# Side-chain changes in a minibinder against an RlpA-like barrel protein

The target was an RlpA-like double-psi beta-barrel domain-containing protein from Hypocreales, possibly represented by a single domain.

Target sequence: MLFTTLIAALPLALAAPVEQLASRSSGTATYYNPGVGMAACDGVVHPDDTLVAAVSMSYDTSVVCNQKVTVTGPAGSVVVTVVDRCQACDATHIDLSPAAFQAAVGDLGVGKSTVDWAL

Starting sequence of the 66-residue minibinder: GKSSYTSDDFIYMRDVLNEIEIDLKKSGELKEYVSFKNYREMFEFFKDYLPEEIKEYFEDLLDYEN

The two are predicted to dock like this:
Amino acid sequence: MLFTTLIAALPLALAAPVEQLASRSSGTATYYNPGVGMAACDGVVHPDDTLVAAVSMSYDTSVVCNQKVTVTGPAGSVVVTVVDRCQACDATHIDLSPAAFQAAVGDLGVGKSTVDWAL
Amino acid sequence: GKSSYTSDDFIYMRDVLNEIEIDLKKSGELKEYVSFKNYREMFEFFKDYLPEEIKEYFEDLLDYEN
Repeated sequence: MLFTTLIAALPLALAAPVEQLASRSSGTATYYNPGVGMAACDGVVHPDDTLVAAVSMSYDTSVVCNQKVTVTGPAGSVVVTVVDRCQACDATHIDLSPAAFQAAVGDLGVGKSTVDWAL
Repeated sequence: GKSSYTSDDFIYMRDVLNEIEIDLKKSGELKEYVSFKNYREMFEFFKDYLPEEIKEYFEDLLDYEN
């Protein structure tokens, strides 16, 4: 980050810090049906209108459970709680509740979308 | 069908049935999201799209729970 050297007497704040959303975890979002059964993290059935997610079996459950994750996609950003596991997911795939998918991506008919997220 | 089922078996079933749901929405055969109260209801809705061997496995899994 290099600043304009021109105006030393003015705001330090032109540390035009990178306003880049430099995501290191670009991945895929799908949606699933959390309301059909108990979630692996907490044994709770989470209704489809709650903001929850399932992540890859490759993650250590004791580490990822109950983590808050910001998911940013074409429709905006949403914060979800990791409550479950997804067997079909690789490490960059997040499986969202329908409500979370709609908030980050849009219509469920889209099915799948690129999103930015990280644990 | 085995003598021991775990939550991983149910997660697998949900993943498989959800893939069918997504495929049906992409093809236009299913137009709206369908909410289910439990695993049995979800299975019954999609079971005819499953290979017979997989359908038998899921029936055993669901019956074992009950």

The site combined a stretch of the target from Y31 to A40, the segment from D84 to A88, and a flank formed by D48, P98 and L108 to K112. The binder's first helix lay across it. Binder D8 and R14 formed salt bridges with target R85 and D84, respectively, and binder I11 rested against target M57, R85 and Q87. Farther along, binder N18 and E21 hydrogen-bonded to target N33. From the following loop, binder Y33 and S35 reached target D48, while Y39 and M42 in the binder's second helix met target V36.

All structures were computed, and every change in binding is a prediction rather than a measurement. Each variant was built on the running best and compared with it.

## 1. Y to W at position 39

Mutating Y to W at position 39, in the second helix, was expected to hurt binding greatly. The tyrosine had lain against target V36 and G37, with a backbone hydrogen bond to V36. The variant could not be placed reliably on the target. A larger ring may fit poorly so close to the target's backbone, but no dependable new contacts were available to confirm this.

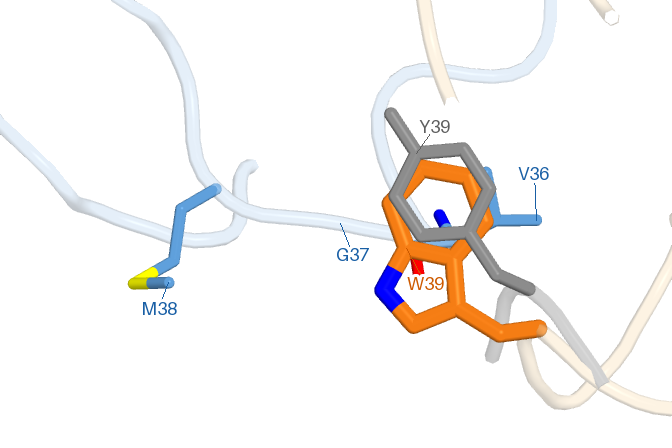
Y to W at position 39 is shown beside target V36, G37 and M38, with the old side chain gray, the new one orange and target residues blue. Only one of the repeated predictions is pictured each time, with dashes for its possible hydrogen bonds; the text goes by what most predictions agree on, which may be fewer bonds.

## 2. F to Y at position 36

Changing F to Y at position 36 was expected to make little difference. The loop phenylalanine had only grazed target N33, G35 and V36, whereas tyrosine settled against N33 and V36. Binder I22 also gained contact with target G111. However, binder E21 moved its hydrogen bond from target N33 to Y31, and binder Y33 lost interactions with both. Gains and losses may have cancelled, and the mutation was not kept.

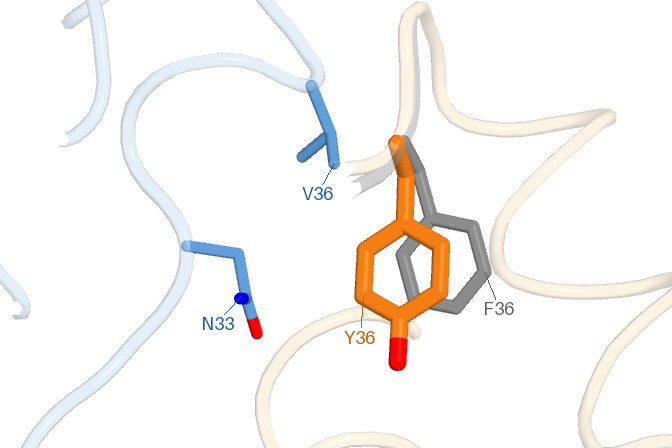
F to Y at position 36 is shown with target N33 and V36.

## 3. F to L at position 36 and N to H at position 38

Together, F to L at position 36 and N to H at position 38 were expected to hurt severely. Both loop residues had made only glancing contact around target V36, which did not explain why the variant had no reliable placement. The loop's shape may have been disturbed, but neither mutation could be singled out.

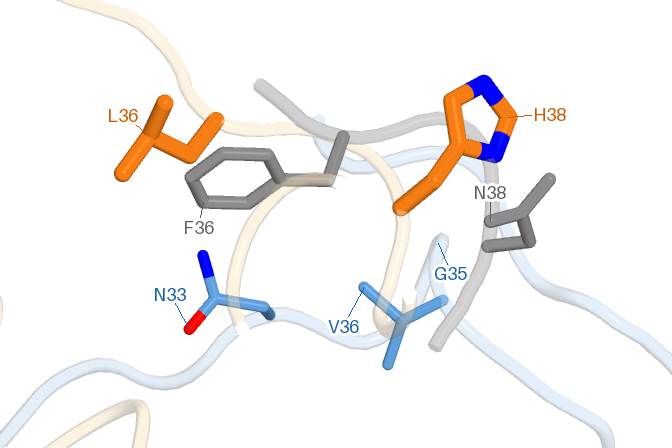
F to L at position 36 and N to H at position 38 are overlaid on the earlier pose, near target N33, G35 and V36.

## 4. K to R at position 37 and Y to I at position 39

Pairing K to R at position 37 with Y to I at position 39 was expected to hurt a great deal. Binder K37 had just brushed target G35 from the loop, and arginine preserved its charge. Isoleucine replaced the ring against target V36 and G37 with a branched side chain. That was the larger chemical change, but the complex was too uncertain to interpret and the effects were not separated.

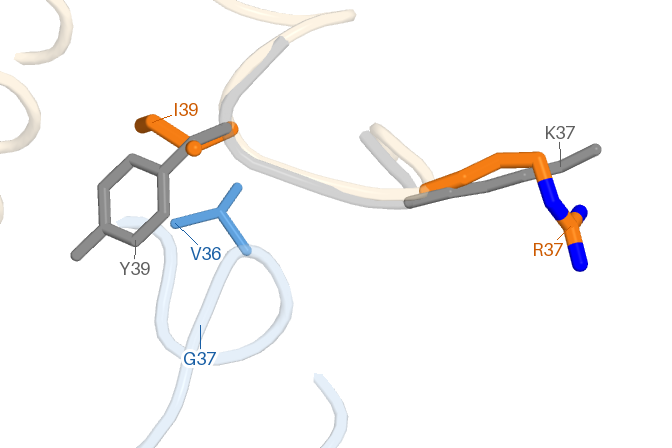
K to R at position 37 and Y to I at position 39 are overlaid on the earlier pose, beside target V36 and G37.

## 5. Y to R at position 39

The mutation of Y to R at position 39 was expected to hurt badly. No convincing bound arrangement emerged. A flexible, charged side chain was plausibly a poor substitute for a flat ring on the nonpolar surface of target V36 and G37.

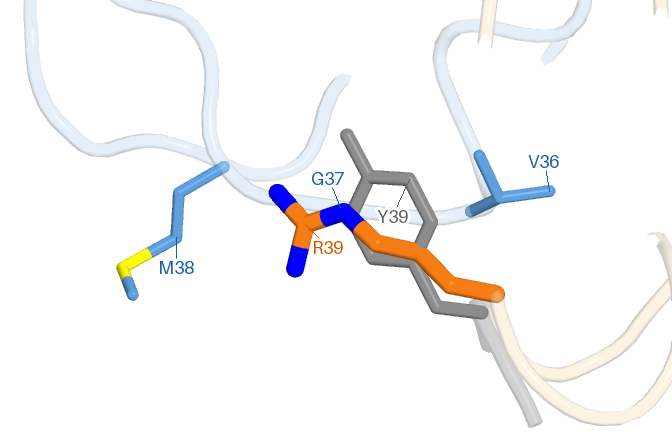
Y to R at position 39 is shown with target V36, G37 and M38.

## 6. Y to R at position 12 and E to Q at position 21

Two first-helix mutations, Y to R at position 12 and E to Q at position 21, were jointly expected to hurt greatly. Binder Y12 had scarcely reached target Q87, while binder E21 had hydrogen-bonded to target N33. Glutamine can still form such bonds, although both changes made the binder less negative. Without a trustworthy model of the complex, the cause remained open.

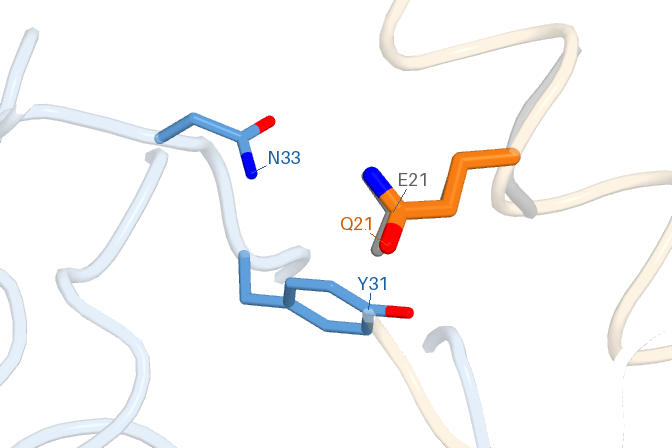
E to Q at position 21 is overlaid on the earlier pose, next to target Y31 and N33.

## 7. R to H at position 14

Substituting R to H at position 14 was expected to hurt severely. From the first helix, arginine had lain against target Y32 and V36 and formed a salt bridge with target D84. Histidine is shorter and mostly uncharged, so it probably could not fill both roles. The variant's position on the target was unresolved.

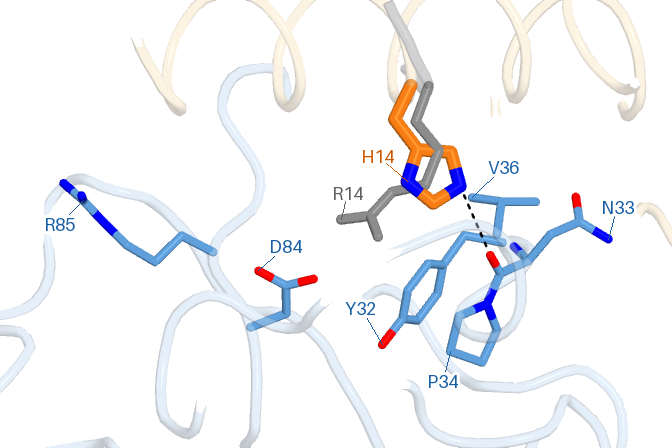
R to H at position 14 is shown among target Y32, N33, P34, V36, D84 and R85.

## 8. K to R at position 26

The change of K to R at position 26, in the first helix, was expected to help. Lysine had made no lasting contact, but arginine rested on target G111. Binder I22 also reached G111, and binder E21 gained a hydrogen bond to target Y31. Glycine leaves the backbone exposed, which may suit arginine's flat end group enough to outweigh the like charge of nearby target K112. This variant became the running best.

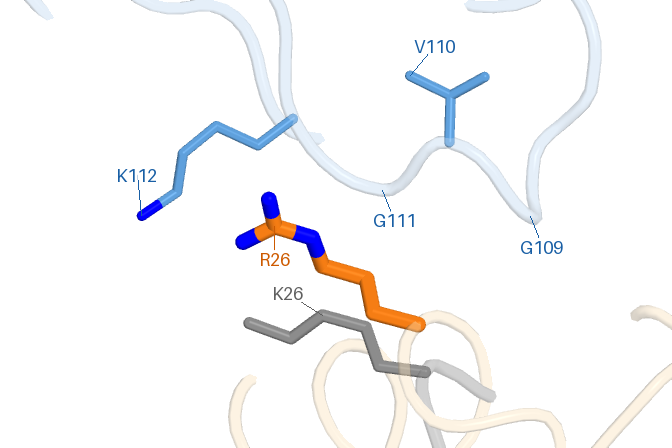
K to R at position 26 is shown with target G109, V110, G111 and K112.

## 9. S to L at position 7

Mutating S to L at position 7 was expected to help binding. The small, polar serine, early in the first helix, had no steady partner on the target. Leucine reached target M38 and A40, probably extending the interface by covering their nonpolar side chains. It was carried forward alongside binder R26.

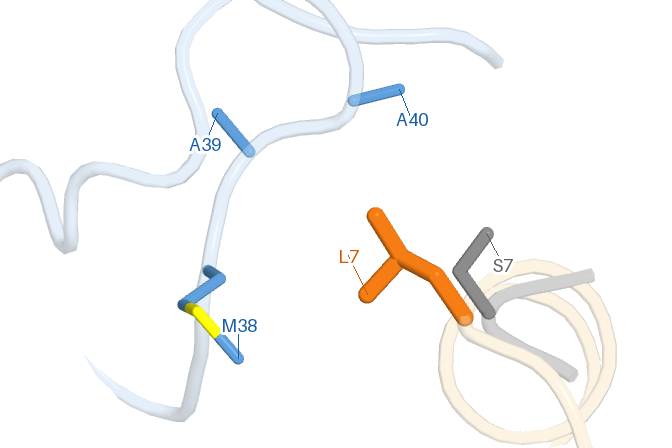
S to L at position 7 is shown with target M38, A39 and A40.

## 10. N to S at position 18 and F to R at position 36

The combination of N to S at position 18 and F to R at position 36 was expected to hurt. In the first helix, N18 had hydrogen-bonded to target N33 and the backbone of target Y31. The shorter serine kept only the contact with target Y32, and binder E21 also lost its bond to N33. Binder R36, like the phenylalanine, stayed at the margin. The lost bonds may have outweighed new packing by binder D15, I22 and Y33, though neither mutation was tested alone.

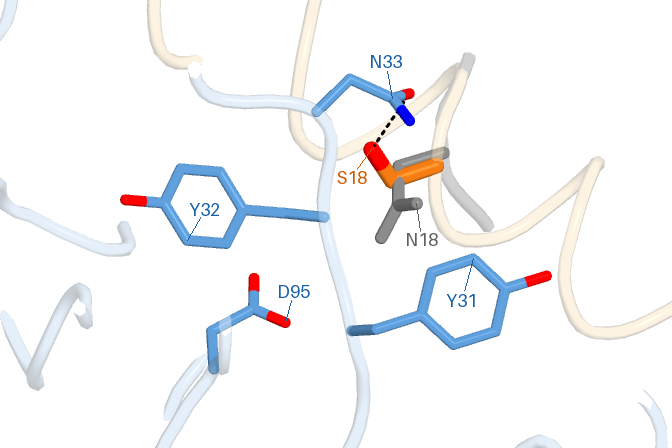
N to S at position 18 is shown with target Y31, Y32, N33 and D95.

## 11. Y to K at position 39

Changing Y to K at position 39 was expected to hurt greatly. As with arginine, no reliable complex was obtained. Because neutral tryptophan had fared similarly, losing tyrosine's fit against target V36 and G37 was a more general explanation than positive charge.

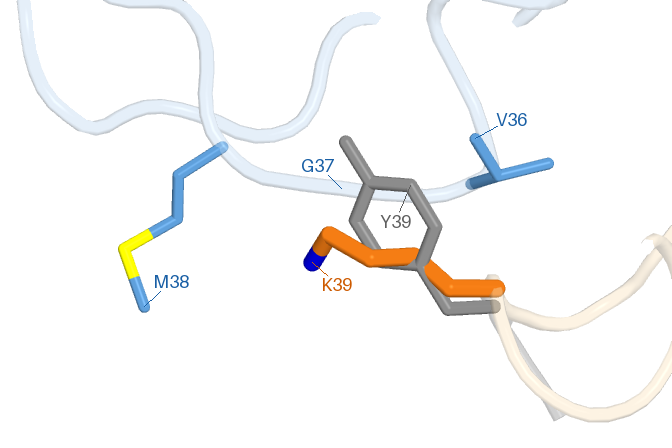
Y to K at position 39 is shown with target V36, G37 and M38.

## 12. I to V at position 11

The mutation of I to V at position 11 was expected to hurt badly. In the running best, this first-helix isoleucine lay against target Q87. Valine, one carbon smaller, only skimmed target D84, R85 and Q87. The position therefore seemed to require reach as well as nonpolar character.

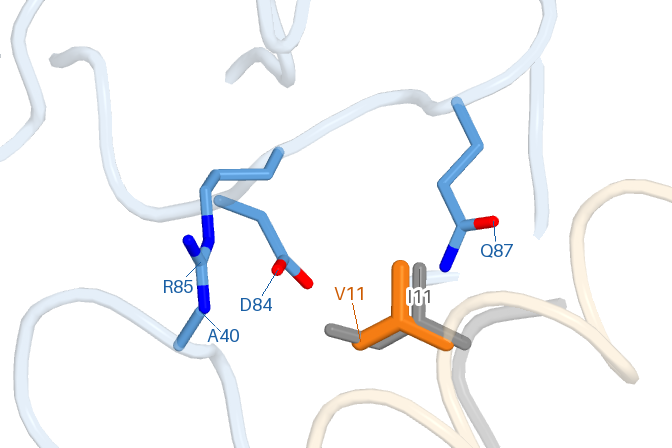
I to V at position 11 is shown with target A40, D84, R85 and Q87.

## 13. E to Q at position 19 and F to M at position 36

Introduced together, E to Q at position 19 and F to M at position 36 were expected to hurt severely. Position 19, in the first helix, lost its faint contact with target A88, and the loop methionine merely grazed target G35 and V36. Binder I11 lost its packing against target Q87, although binder K25 and Y33 gained contacts. The loss at I11 echoed the valine variant and may have mattered, but it could not be traced to either mutation.

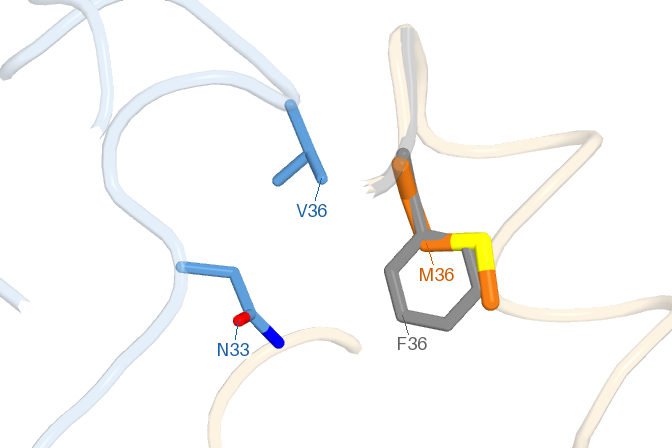
F to M at position 36 is shown with target N33 and V36.

## 14. K to M at position 25 and F to Y at position 43

The pairing of K to M at position 25 with F to Y at position 43 was expected to help. In the first helix, lysine had rested on target G109, whereas methionine also covered target L108, a suitable nonpolar partner. Binder Y33 gained contacts with target Y31 and N33, while binder E21 lost its hold on Y31. Position 43, in the second helix, had no stable target contact before or after, but an indirect contribution remained possible. Both mutations entered the running best.

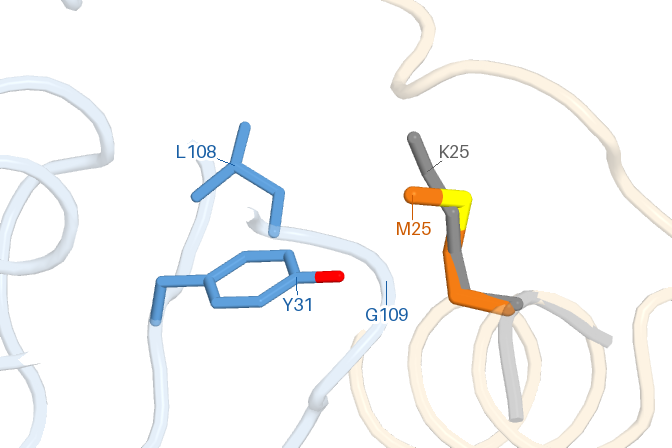
K to M at position 25 is shown with target Y31, L108 and G109.

## 15. N to Q at position 66

Mutating N to Q at position 66 was expected neither to help nor to hurt. Neither amide made lasting contact with the target from the binder's C-terminus, and asparagine was retained.

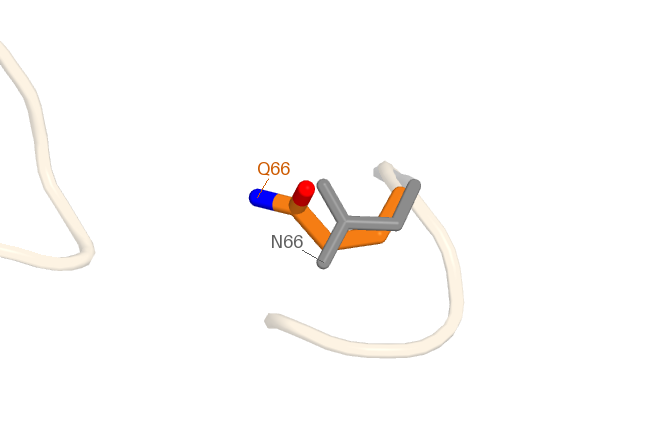
N to Q at position 66 is shown with no target residue close enough to be drawn.

## 16. K to S at position 37

Little change in binding was expected from K to S at position 37. Both side chains only brushed target G35 and V36, suggesting that this loop position needed neither lysine's length nor its charge. The running best stayed as it was.

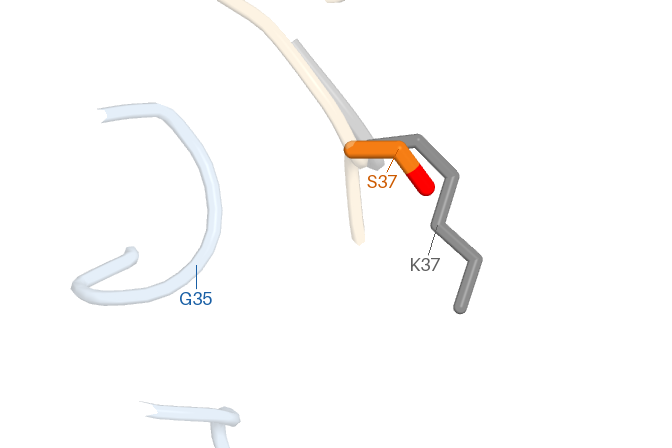
K to S at position 37 is shown with target G35.

## 17. Y to E at position 39

The change of Y to E at position 39 was expected to hurt. Glutamate still lay against target V36 and G37, and it restored a backbone hydrogen bond to V36 that the running best lacked. Binder F36 moved onto V36, while binder R14 left target Y32 for G37 and M38. Loss of the ring, or this rearrangement, may explain the cost. Unlike earlier substitutions here, this one retained a defined placement, but it was made on a different running best, so glutamate itself may not have been the reason.

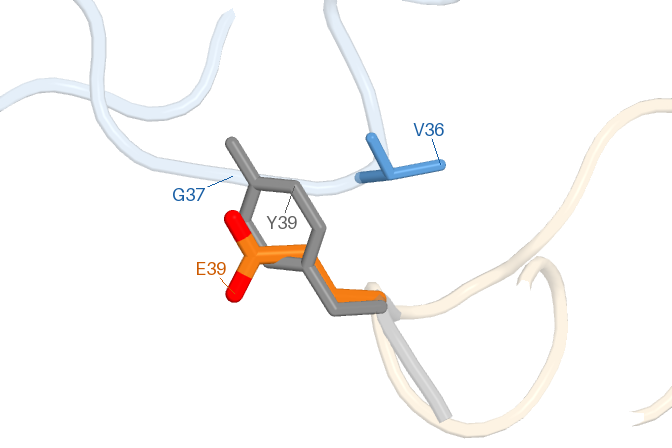
Y to E at position 39 is shown with target V36 and G37.

## 18. S to A at position 35

Binding was expected to stay about the same after S to A at position 35. The loop serine had hydrogen-bonded to target D48, which alanine, lacking a hydroxyl, hardly touched. That bond apparently contributed little, perhaps because binder Y33 also engaged D48. The mutation was not adopted.

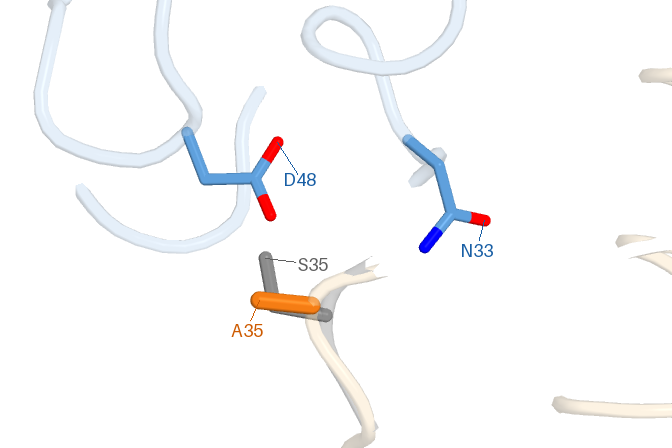
S to A at position 35 is shown with target N33 and D48.

## The resulting design and the target's preferences

The best design overall was variant 14, which was predicted to bind far better than the start, with a confidently modelled interface. It carried S to L at position 7, K to M at position 25, K to R at position 26 and F to Y at position 43.

Final sequence: GKSSYTLDDFIYMRDVLNEIEIDLMRSGELKEYVSFKNYREMYEFFKDYLPEEIKEYFEDLLDYEN

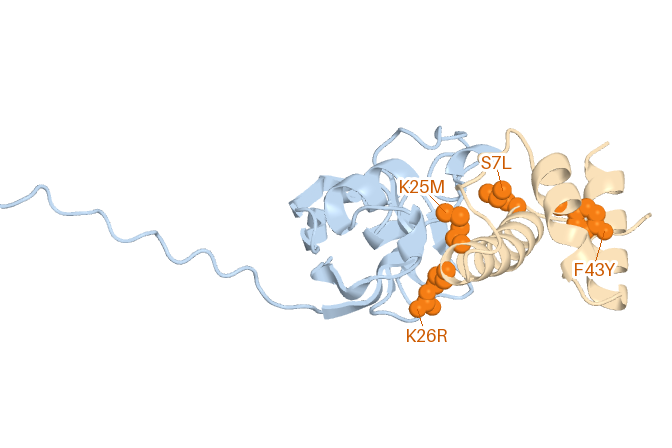
The whole final complex is shown with the target pale blue, the binder pale orange and side chains that differ from the start as orange spheres.

The predictions favored a first helix with polar contacts in its middle and added packing toward both ends. On the binder, that meant a long, positive R14 for target D84, an I11 long enough to reach target Q87, a nonpolar L7 near target A40, and R26 against target G111. Support for hydrogen-bonding N18 and E21 beside target Y31 and N33, and for nonpolar M25 on target L108, came only from paired mutations. Beyond that helix, tyrosine at binder position 39 was preferred to every replacement tried against target V36 and G37. Binder D8, D15, I22, Y33 and M42 also carried the modelled interface but were never varied.

The predictions argued against shortening binder I11 or replacing R14 or Y39. They also suggested caution with nonaromatic residues at binder position 36, although these were only tried alongside other mutations. The changes tested singly at binder positions 35, 37 and 66 were tolerated but brought no expected gain.